Researcher: A tryptophan, flanked by a phenylalanine on the same helix, marks this site on an archaeal THUMP domain-containing protein.

The target sequence is: MPLTDFNLLITTSRGNEDEACSEAWFLLGELGDRESIVEKTGVLGLVAAKTKLNPFDVVRRLRAVLSERPYEFRYISRVIPIETVVRTNLDEIRETVERLSEKILEDETFRVTVEKRHTELSSRKIIEAAAAPIDRKVDLENPDKIVLIEVLGGLTGISVIRPEDILSVVKERR

The starting minibinder, 81 residues long, is: SERRRLIRPVGYFLAGLTRELVEADDGIAAEATPSDLTFDESETVDDLERRLDRRERRLEGRDYPEAKAALAHLRRVLRRA

The predicted pose of the binder on its target:
């Protein structure tokens, strides 16, 4: 995949990747970014985008569009904000999470969530590397923040998010 | 051109809307053709406007306000381009 600095991951049903790319491009255009790059990742059901818009604002604003014009969402299942893309290795993951962990406030809890594609790194090793620099309480069921690790072969997208920072079209359309 | 960039998103939108309506309404299903469920990337913006016109006519007299709003929105998008 040519994008190495994506800031959104977008999911769809397997086989609808081209449709999801066009839909994401159109939606980002309606939000004011007509120059976004949206590409298939080579993983079935997964598309990546680079927008000049703040990806957390994109999710918030798309949630409003979903409420007002649900018919505009025909192929996209989820929209996931990505803060940083690094090479897939444990040291870069640890160093990146250390920097982003300032988003986890002193009294907040967290968990690490890993989604792996096309890697031999173990999930346990990735979780250990991501959690190591974080001096906060862990809560696996009701975290205040999620350290999201999205591995796509040699690239890894990393975000520190609230649970509601992912748009889930099927769940939220209802 | 700016207008040509709309062909794919609008084409996919129209196909998806039609598929949804066919699943929801036996009368629409009986009138739909296979070409209503797809689009050809070689189509022009004028081709898409004609497809949009056919969808609007198909919905005349039927109670699908959200689908009608969707088509009106697409028409505004195409006209602004």
């Amino acid at each position: 995949m040519p994008l190495t600095d994506f800031n959104l991951l977008i999911t769809t049903s397997r086989g609808n990747e081209d449709e999801a790319c066009s839909e994401a491009w159109f939606l980002l255009g309606e939000l004011g970014d007509r120059e976004s790059i949206v590409e298939k990742t080579g993983v079935l059901g997964l598309v990546a985008a680079k927008t000049k818009l703040n990806p957390f604002d994109v999710v918030r604003r798309l949630r409003a569009v979903l409420s007002e014009r649900p018919y505009e969402f025909r192929y996209i299942s989820r929209v996931i904000p990505i803060e940083t893309v690094v090479r897939t290795n444990l040291d870069e993951i640890r160093e990146t999470v250390e920097r982003l962990s300032e988003k986890i406030l002193e009294d907040e809890t967290f968990r690490v969530t890993v989604e792996k594609r096309h890697t031999e790194l173990s999930s346990r090793k990735i979780i250990e590397a991501a959690a190591a620099p974080i001096d906060r309480k862990v809560d696996l069921e009701n975290p205040d923040k999620i350290v999201l690790i999205e591995v796509l072969g040699g690239l890894t997208g990393i975000s520190v998010i609230r649970p509601e920072d992912i748009l889930s079209v099927v769940k939220e359309r209802r | 051109s700016e207008r040509r960039r709309l062909i794919r998103p609008v084409g996919y939108f129209l196909a998806g809307l039609t598929r949804e309506l066919v699943e929801a309404d036996d009368g629409i299903a009986a009138e739909a053709t296979p070409s209503d469920l797809t689009f050809d990337e070689s189509e022009t913006v004028d081709d898409l406007e004609r497809r949009l016109d056919r969808r609007e006519r198909r919905l005349e007299g039927r109670d699908y306000p959200e689908a009608k709003a969707a088509l009106a929105h697409l028409r505004r998008v195409l006209r602004r381009a």

How do they meet?

Modeller: Every structure and binding effect here is a computed prediction, not an experimental finding. The binder's first helix lies across target Ser22, Trp25 and Phe26, with salt bridges to target Arg34 and Arg74. Its fourth helix meets target Phe26, Glu30, Tyr71 and Glu72. Each trial makes replacements in the incumbent, the best design so far, and is compared with it.

Researcher: What's the verdict on binder Ala69 to Tyr?

Modeller: Unfavorable, with much weaker binding predicted. This fourth-helix alanine only grazes target Tyr71, and with tyrosine the binder has no reliable placement. A large ring may not fit there.

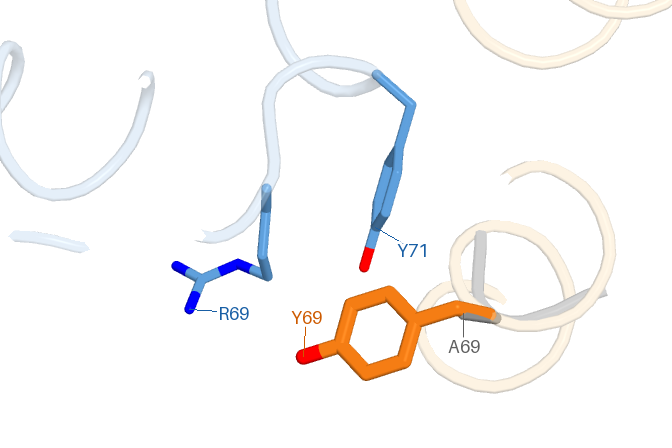
Binder Ala69 to Tyr is overlaid on the earlier pose near target Arg69 and Tyr71, with the old side chain gray, the new one orange and target residues blue. These views use one predicted model apiece and draw its polar contacts as dashes; the text goes by what most predictions agree on, which may be fewer bonds.

Researcher: Is binder His73 to Tyr harmful or helpful to the complex?

Modeller: Very harmful, the prediction says. From the fourth helix, histidine hydrogen-bonds to target Glu30 and rests against target Glu72. Tyrosine's more distant polar group may suit that arrangement poorly, but the variant's position is too uncertain to tell.

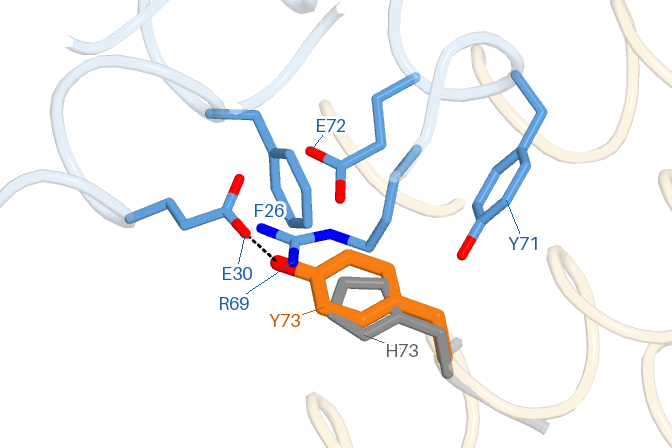
Binder His73 to Tyr, with target Phe26, Glu30, Tyr71 and Glu72.

Researcher: True or false: binder Arg8 to Asn with Gly16 to Asp costs predicted binding.

Modeller: True, a great deal. In the first helix, Arg8 brushes target Asp18 and Ser22, and Gly16 brushes target Arg74 and Tyr75. No dependable complex emerges afterward. Aspartate might crowd the space glycine leaves, though neither replacement is tested alone.

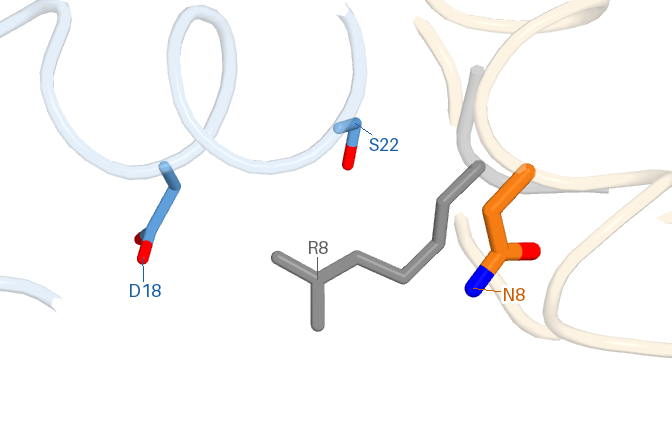
Binder Arg8 to Asn, overlaid on the earlier pose near target Asp18 and Ser22.

Researcher: Does binder Pro9 to Asp enhance predicted affinity over the incumbent?

Modeller: No, it is greatly diminished. This first-helix proline sits against target Ser22, Trp25 and Phe26, and the variant cannot be placed with confidence. Burying a carboxylate beside those rings probably strips away its water without compensation.

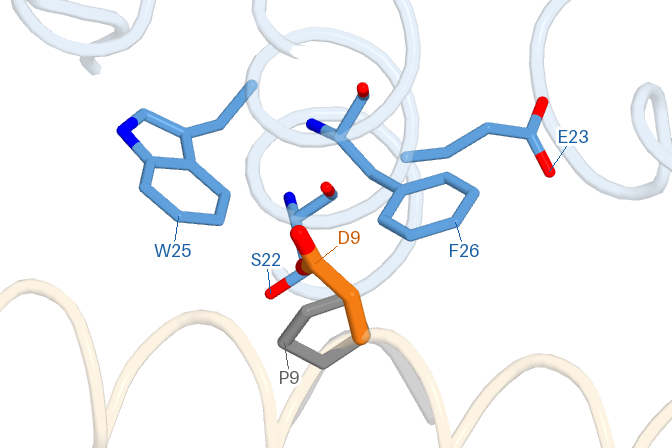
Binder Pro9 to Asp, overlaid on the earlier pose near target Ser22, Glu23, Trp25 and Phe26.

Researcher: Where does binder Tyr12 to Trp land relative to the incumbent?

Modeller: Far below it in predicted binding. The first-helix tyrosine nestles among target Asp18, Glu19, Ser22 and Tyr75, with a backbone hydrogen bond to the last. Tryptophan leaves the arrangement uncertain, perhaps because its double ring is too wide.

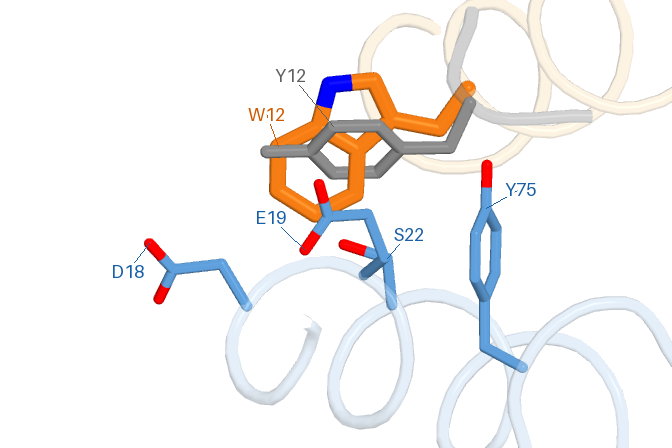
Binder Tyr12 to Trp, with target Asp18, Glu19, Ser22 and Tyr75.

Researcher: Suppose the replacement is binder Val77 to Leu. What happens?

Modeller: Predicted binding decreases sharply. This fourth-helix valine leans on target Phe26, while leucine yields no convincing complex. Both are hydrophobic, so length or branching is the likelier problem.

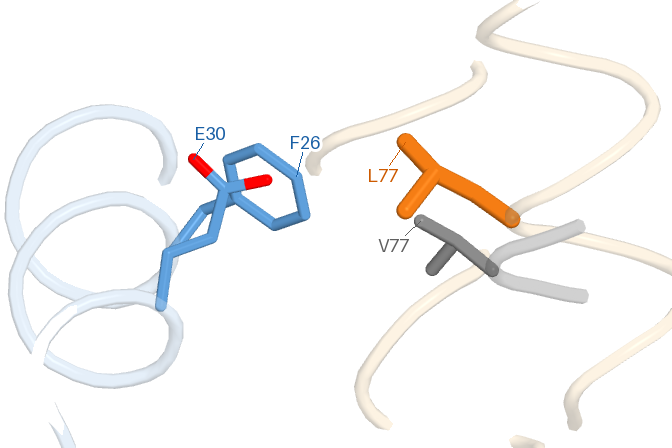
Binder Val77 to Leu, with target Phe26 and Glu30.

Researcher: What's the verdict on binder Arg19 to Val with Glu20 to Trp?

Modeller: Unfavorable: computed binding is far weaker. In the first helix, Arg19 just reaches target Tyr75, and Glu20 forms a salt bridge with target Arg74. Tryptophan cannot keep that charge pair, which may matter, but the placement is unreliable and either replacement could be responsible.

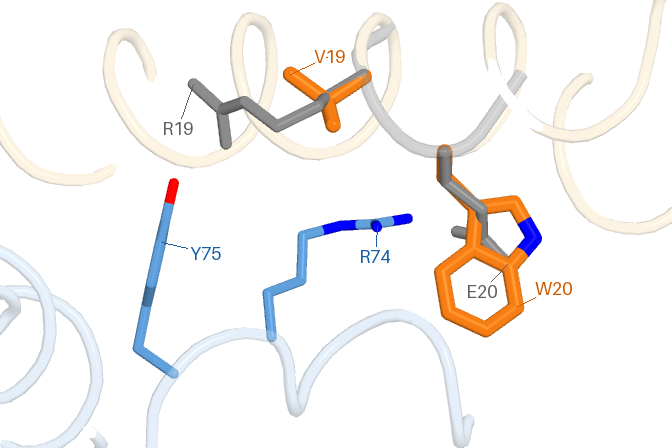
Binder Glu20 to Trp and Arg19 to Val, overlaid on the earlier pose near target Arg74 and Tyr75.

Researcher: Is binder Ala24 to Ile with Arg51 to Lys harmful or helpful?

Modeller: Harmful in the prediction, so the starting design remains the incumbent. These positions, in the first and third helices, have no lasting target contact before or after. The contacts don't explain the loss.

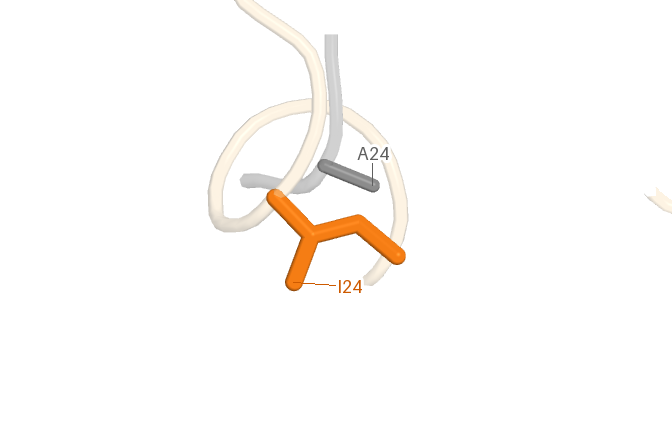
Binder Ala24 to Ile, with no target residue close enough to draw.

Researcher: True or false: binder Phe13 to Gln costs predicted binding.

Modeller: False; it gains, and Gln13 is carried forward. The first-helix phenylalanine lies against target Tyr71, whereas glutamine hydrogen-bonds to target Glu23 and Arg74. An amide both donates and accepts hydrogen bonds, which plausibly suits these oppositely charged partners. Elsewhere, binder Ala69 settles against target Tyr71, and binder His73 loses its bond to target Glu30.

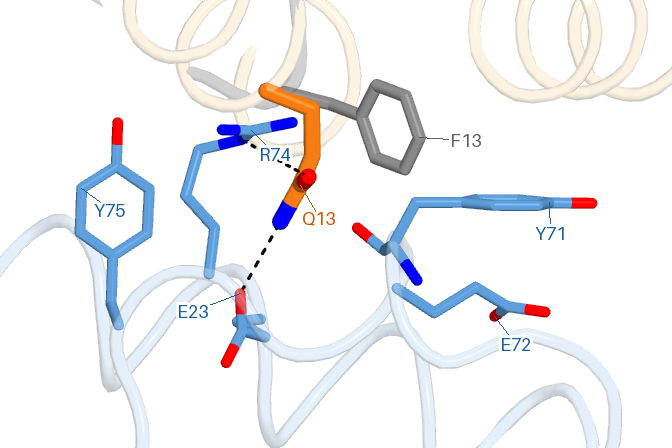
Binder Phe13 to Gln, with target Glu23, Tyr71 and Arg74.

Researcher: Does binder Ala32 to Val enhance modelled affinity?

Modeller: No, it is much diminished. This loop alanine makes no consistent target contact, and the variant has no trustworthy placement. Contacts offer no explanation, though branched valine might disturb the loop.

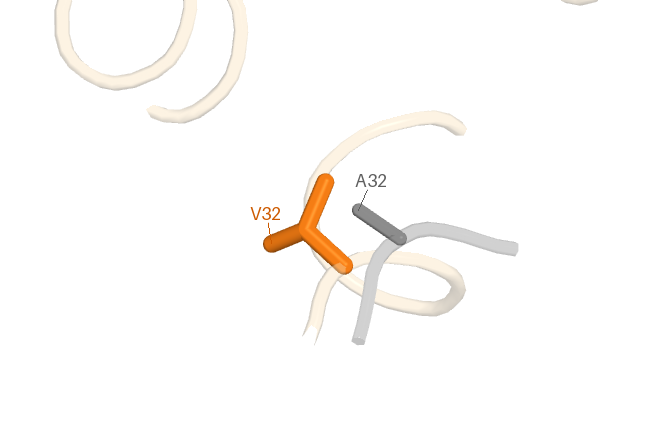
Binder Ala32 to Val, with no target residue within drawing range.

Researcher: Where does binder Arg8 to Lys with Ser42 to Asp land?

Modeller: Far below the incumbent, as computed. Arg8 now rests on target Ser22, which the shorter lysine only skims, and binder Arg19 loses a hydrogen bond to target Tyr75. Binder loop position 42 has no regular target contact either way. Keeping the charge at position 8 may be insufficient, but the loop replacement could also contribute.

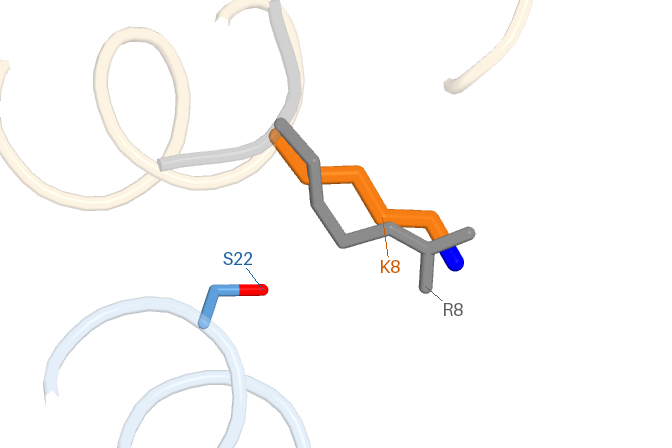
Binder Arg8 to Lys, with target Ser22.

Researcher: What happens with binder Glu2 to Arg and Gly16 to Ile?

Modeller: Expected binding drops steeply. In the first helix, Glu2 pairs with target Arg34, so arginine could turn attraction into repulsion. Isoleucine also adds bulk near target Arg74 and Tyr75. Either could explain why no credible complex appears.

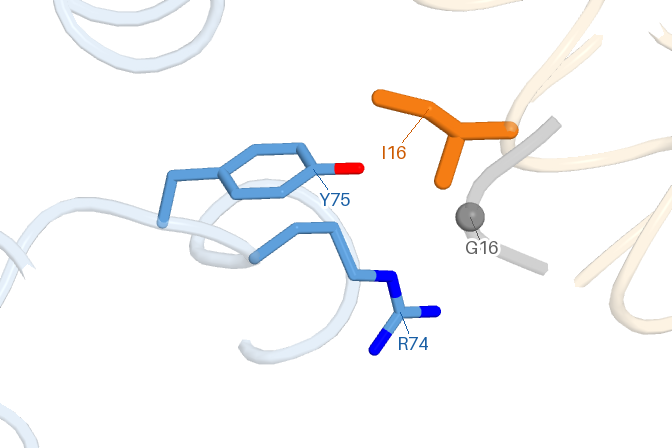
Binder Gly16 to Ile, with target Arg74 and Tyr75.

Researcher: What's the verdict on binder Thr18 to Val with His73 to Trp?

Modeller: Favorable: stronger binding is predicted, and both are kept. Position 18, in the first helix, has no persistent target contact with either residue. His73 lies against target Tyr71 and Glu72; tryptophan keeps both, reaches target Phe26 and hydrogen-bonds to that glutamate. Meanwhile, binder Pro9 slips off target Ser22 and Trp25.

The indole's broad face and NH donor may explain the gain, though no variant isolates it. Tyrosine fares badly here in the starting design, so an aromatic ring alone may not suffice.

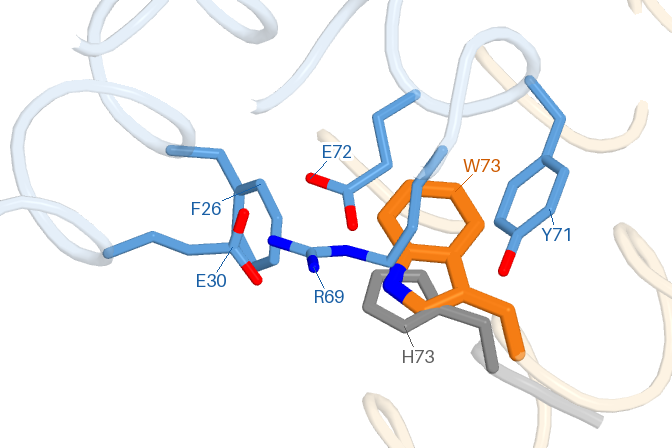
Binder His73 to Trp, with target Phe26, Glu30, Tyr71 and Glu72.

Researcher: Is binder Glu66 to Asp harmful or helpful?

Modeller: Neither; it is predicted to be roughly neutral, and Glu66 stays. Neither acid holds a target contact from this fourth-helix position in this comparison, which may be why shortening it matters little.

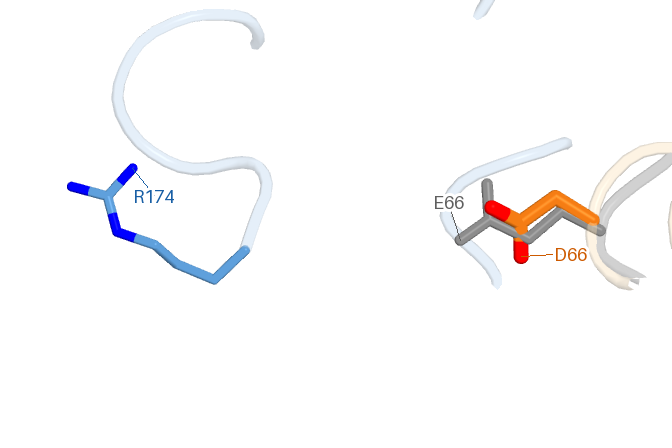
Binder Glu66 to Asp, with target Arg174.

Researcher: True or false: binder Arg5 to Gln with Gln13 to Phe costs predicted binding.

Modeller: True, and the loss is large. In the first helix, position 5 stays against target Trp25 but loses a hydrogen bond to the backbone of target Arg34, along with a close approach of like charges. Phe13 touches target Tyr71, Glu72 and Arg74 but gives up the hydrogen bonds to target Glu23 and Arg74. Binder Pro9 regains target Ser22. The earlier single replacement at 13 suggests those bonds matter, though position 5 may share the blame.

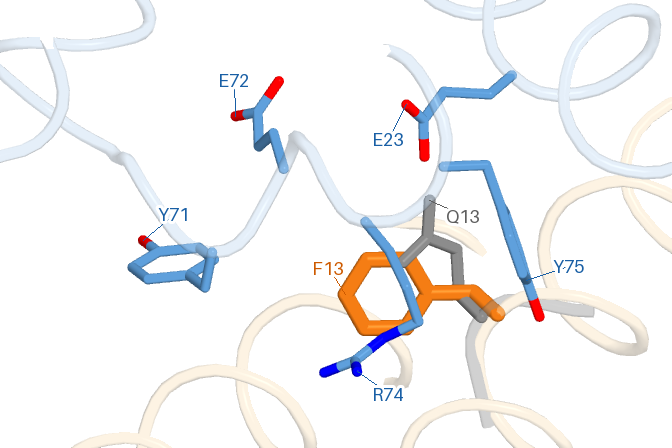
Binder Gln13 to Phe, with target Glu23, Tyr71, Glu72 and Arg74.

Researcher: Does binder Pro9 to Phe enhance predicted affinity?

Modeller: Yes, and this variant becomes the incumbent. Proline by now rests only on target Phe26. Phenylalanine lies against target Glu23 and Phe26 and makes a backbone hydrogen bond to target Ser22. Binder Glu2 and Leu6 also gain contact with target Trp25, and binder Gln13 adds a backbone hydrogen bond to target Arg74. The ring probably covers this patch more fully than proline, without aspartate's cost of burying a charge.

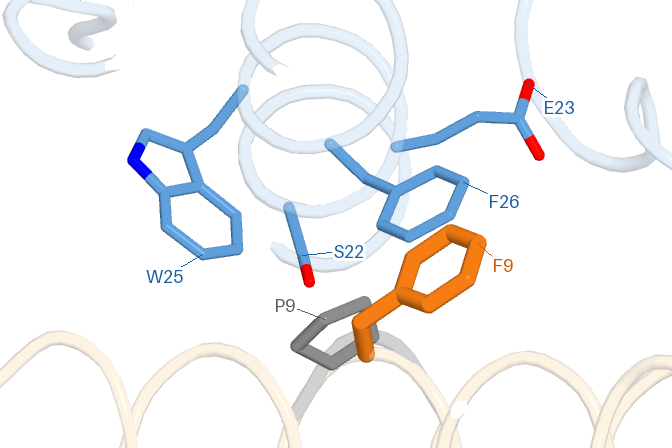
Binder Pro9 to Phe, with target Ser22, Glu23, Trp25 and Phe26.

Researcher: Where does binder Arg80 to Glu land?

Modeller: On par with the incumbent in the prediction, so Arg80 stays. This fourth-helix arginine forms a salt bridge with target Glu30, while glutamate has no settled target partner. The bridge apparently adds little, perhaps because water competes for it.

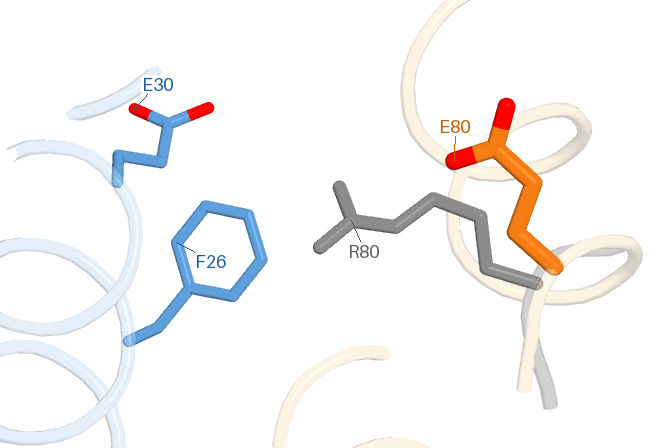
Binder Arg80 to Glu, with target Phe26 and Glu30.

Researcher: What happens with binder Tyr12 to Phe?

Modeller: Predicted binding stays about the same, and Tyr12 is retained. Both rings sit against target Asp18, Glu19 and Ser22, and the backbone hydrogen bond to target Tyr75 survives. The hydroxyl therefore seems dispensable.

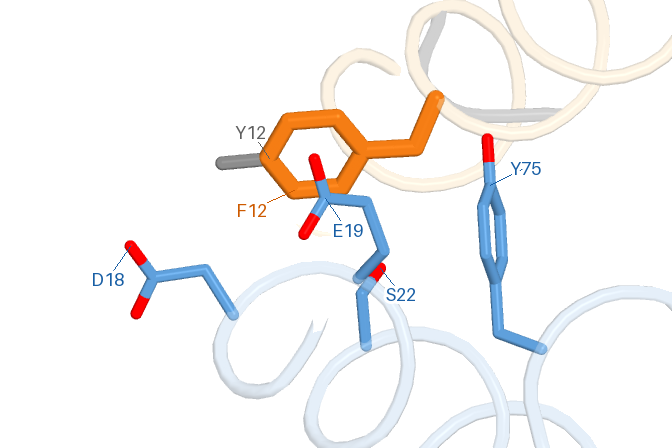
Binder Tyr12 to Phe, with target Asp18, Glu19, Ser22 and Tyr75.

Researcher: Which design is best overall?

Modeller: The binder carrying Pro9 to Phe, Phe13 to Gln, Thr18 to Val and His73 to Trp. It is predicted to be far better than the start, with a confidently modelled interface.

Its sequence is: SERRRLIRFVGYQLAGLVRELVEADDGIAAEATPSDLTFDESETVDDLERRLDRRERRLEGRDYPEAKAALAWLRRVLRRA

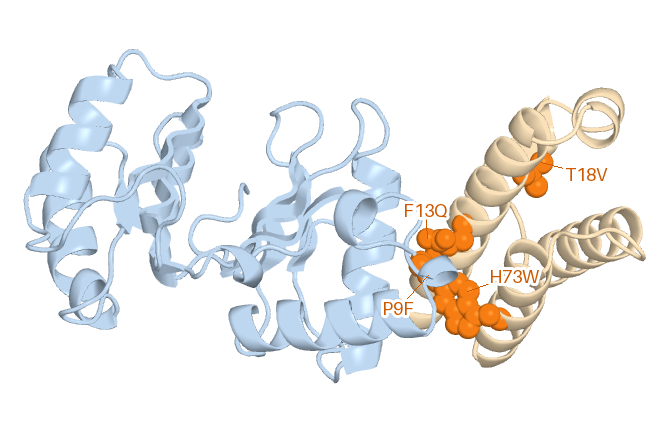
The whole final complex, with the target pale blue, the binder pale orange and side chains that differ from the start as orange spheres.

Researcher: What does this target want from a binder?

Modeller: The predictions favor nonpolar cover for target Phe26, supplied by binder Leu6, Phe9, Trp73 and Val77, alongside an amide at binder position 13 linking target Glu23 and Arg74. Phe9 and Gln13 have support from single replacements, while Trp73 shares its evidence with Val18. Binder position 12 suits a single aromatic ring. The favored design also keeps acids at 2 and 20 facing target Arg34 and Arg74, and alanines at 69 and 70 against target Tyr71.

In the binder backgrounds tried, the predictions disfavor aspartate at 9, tryptophan at 12, tyrosine at 69 or 73, leucine at 77 and even valine at loop position 32. Paired replacements suggest, less firmly, preserving Arg8, Gly16 and both acids. Extra bulk appears to pay only where it fits, and where the target offers polar partners, a smaller hydrogen-bonding side chain can do better than a ring.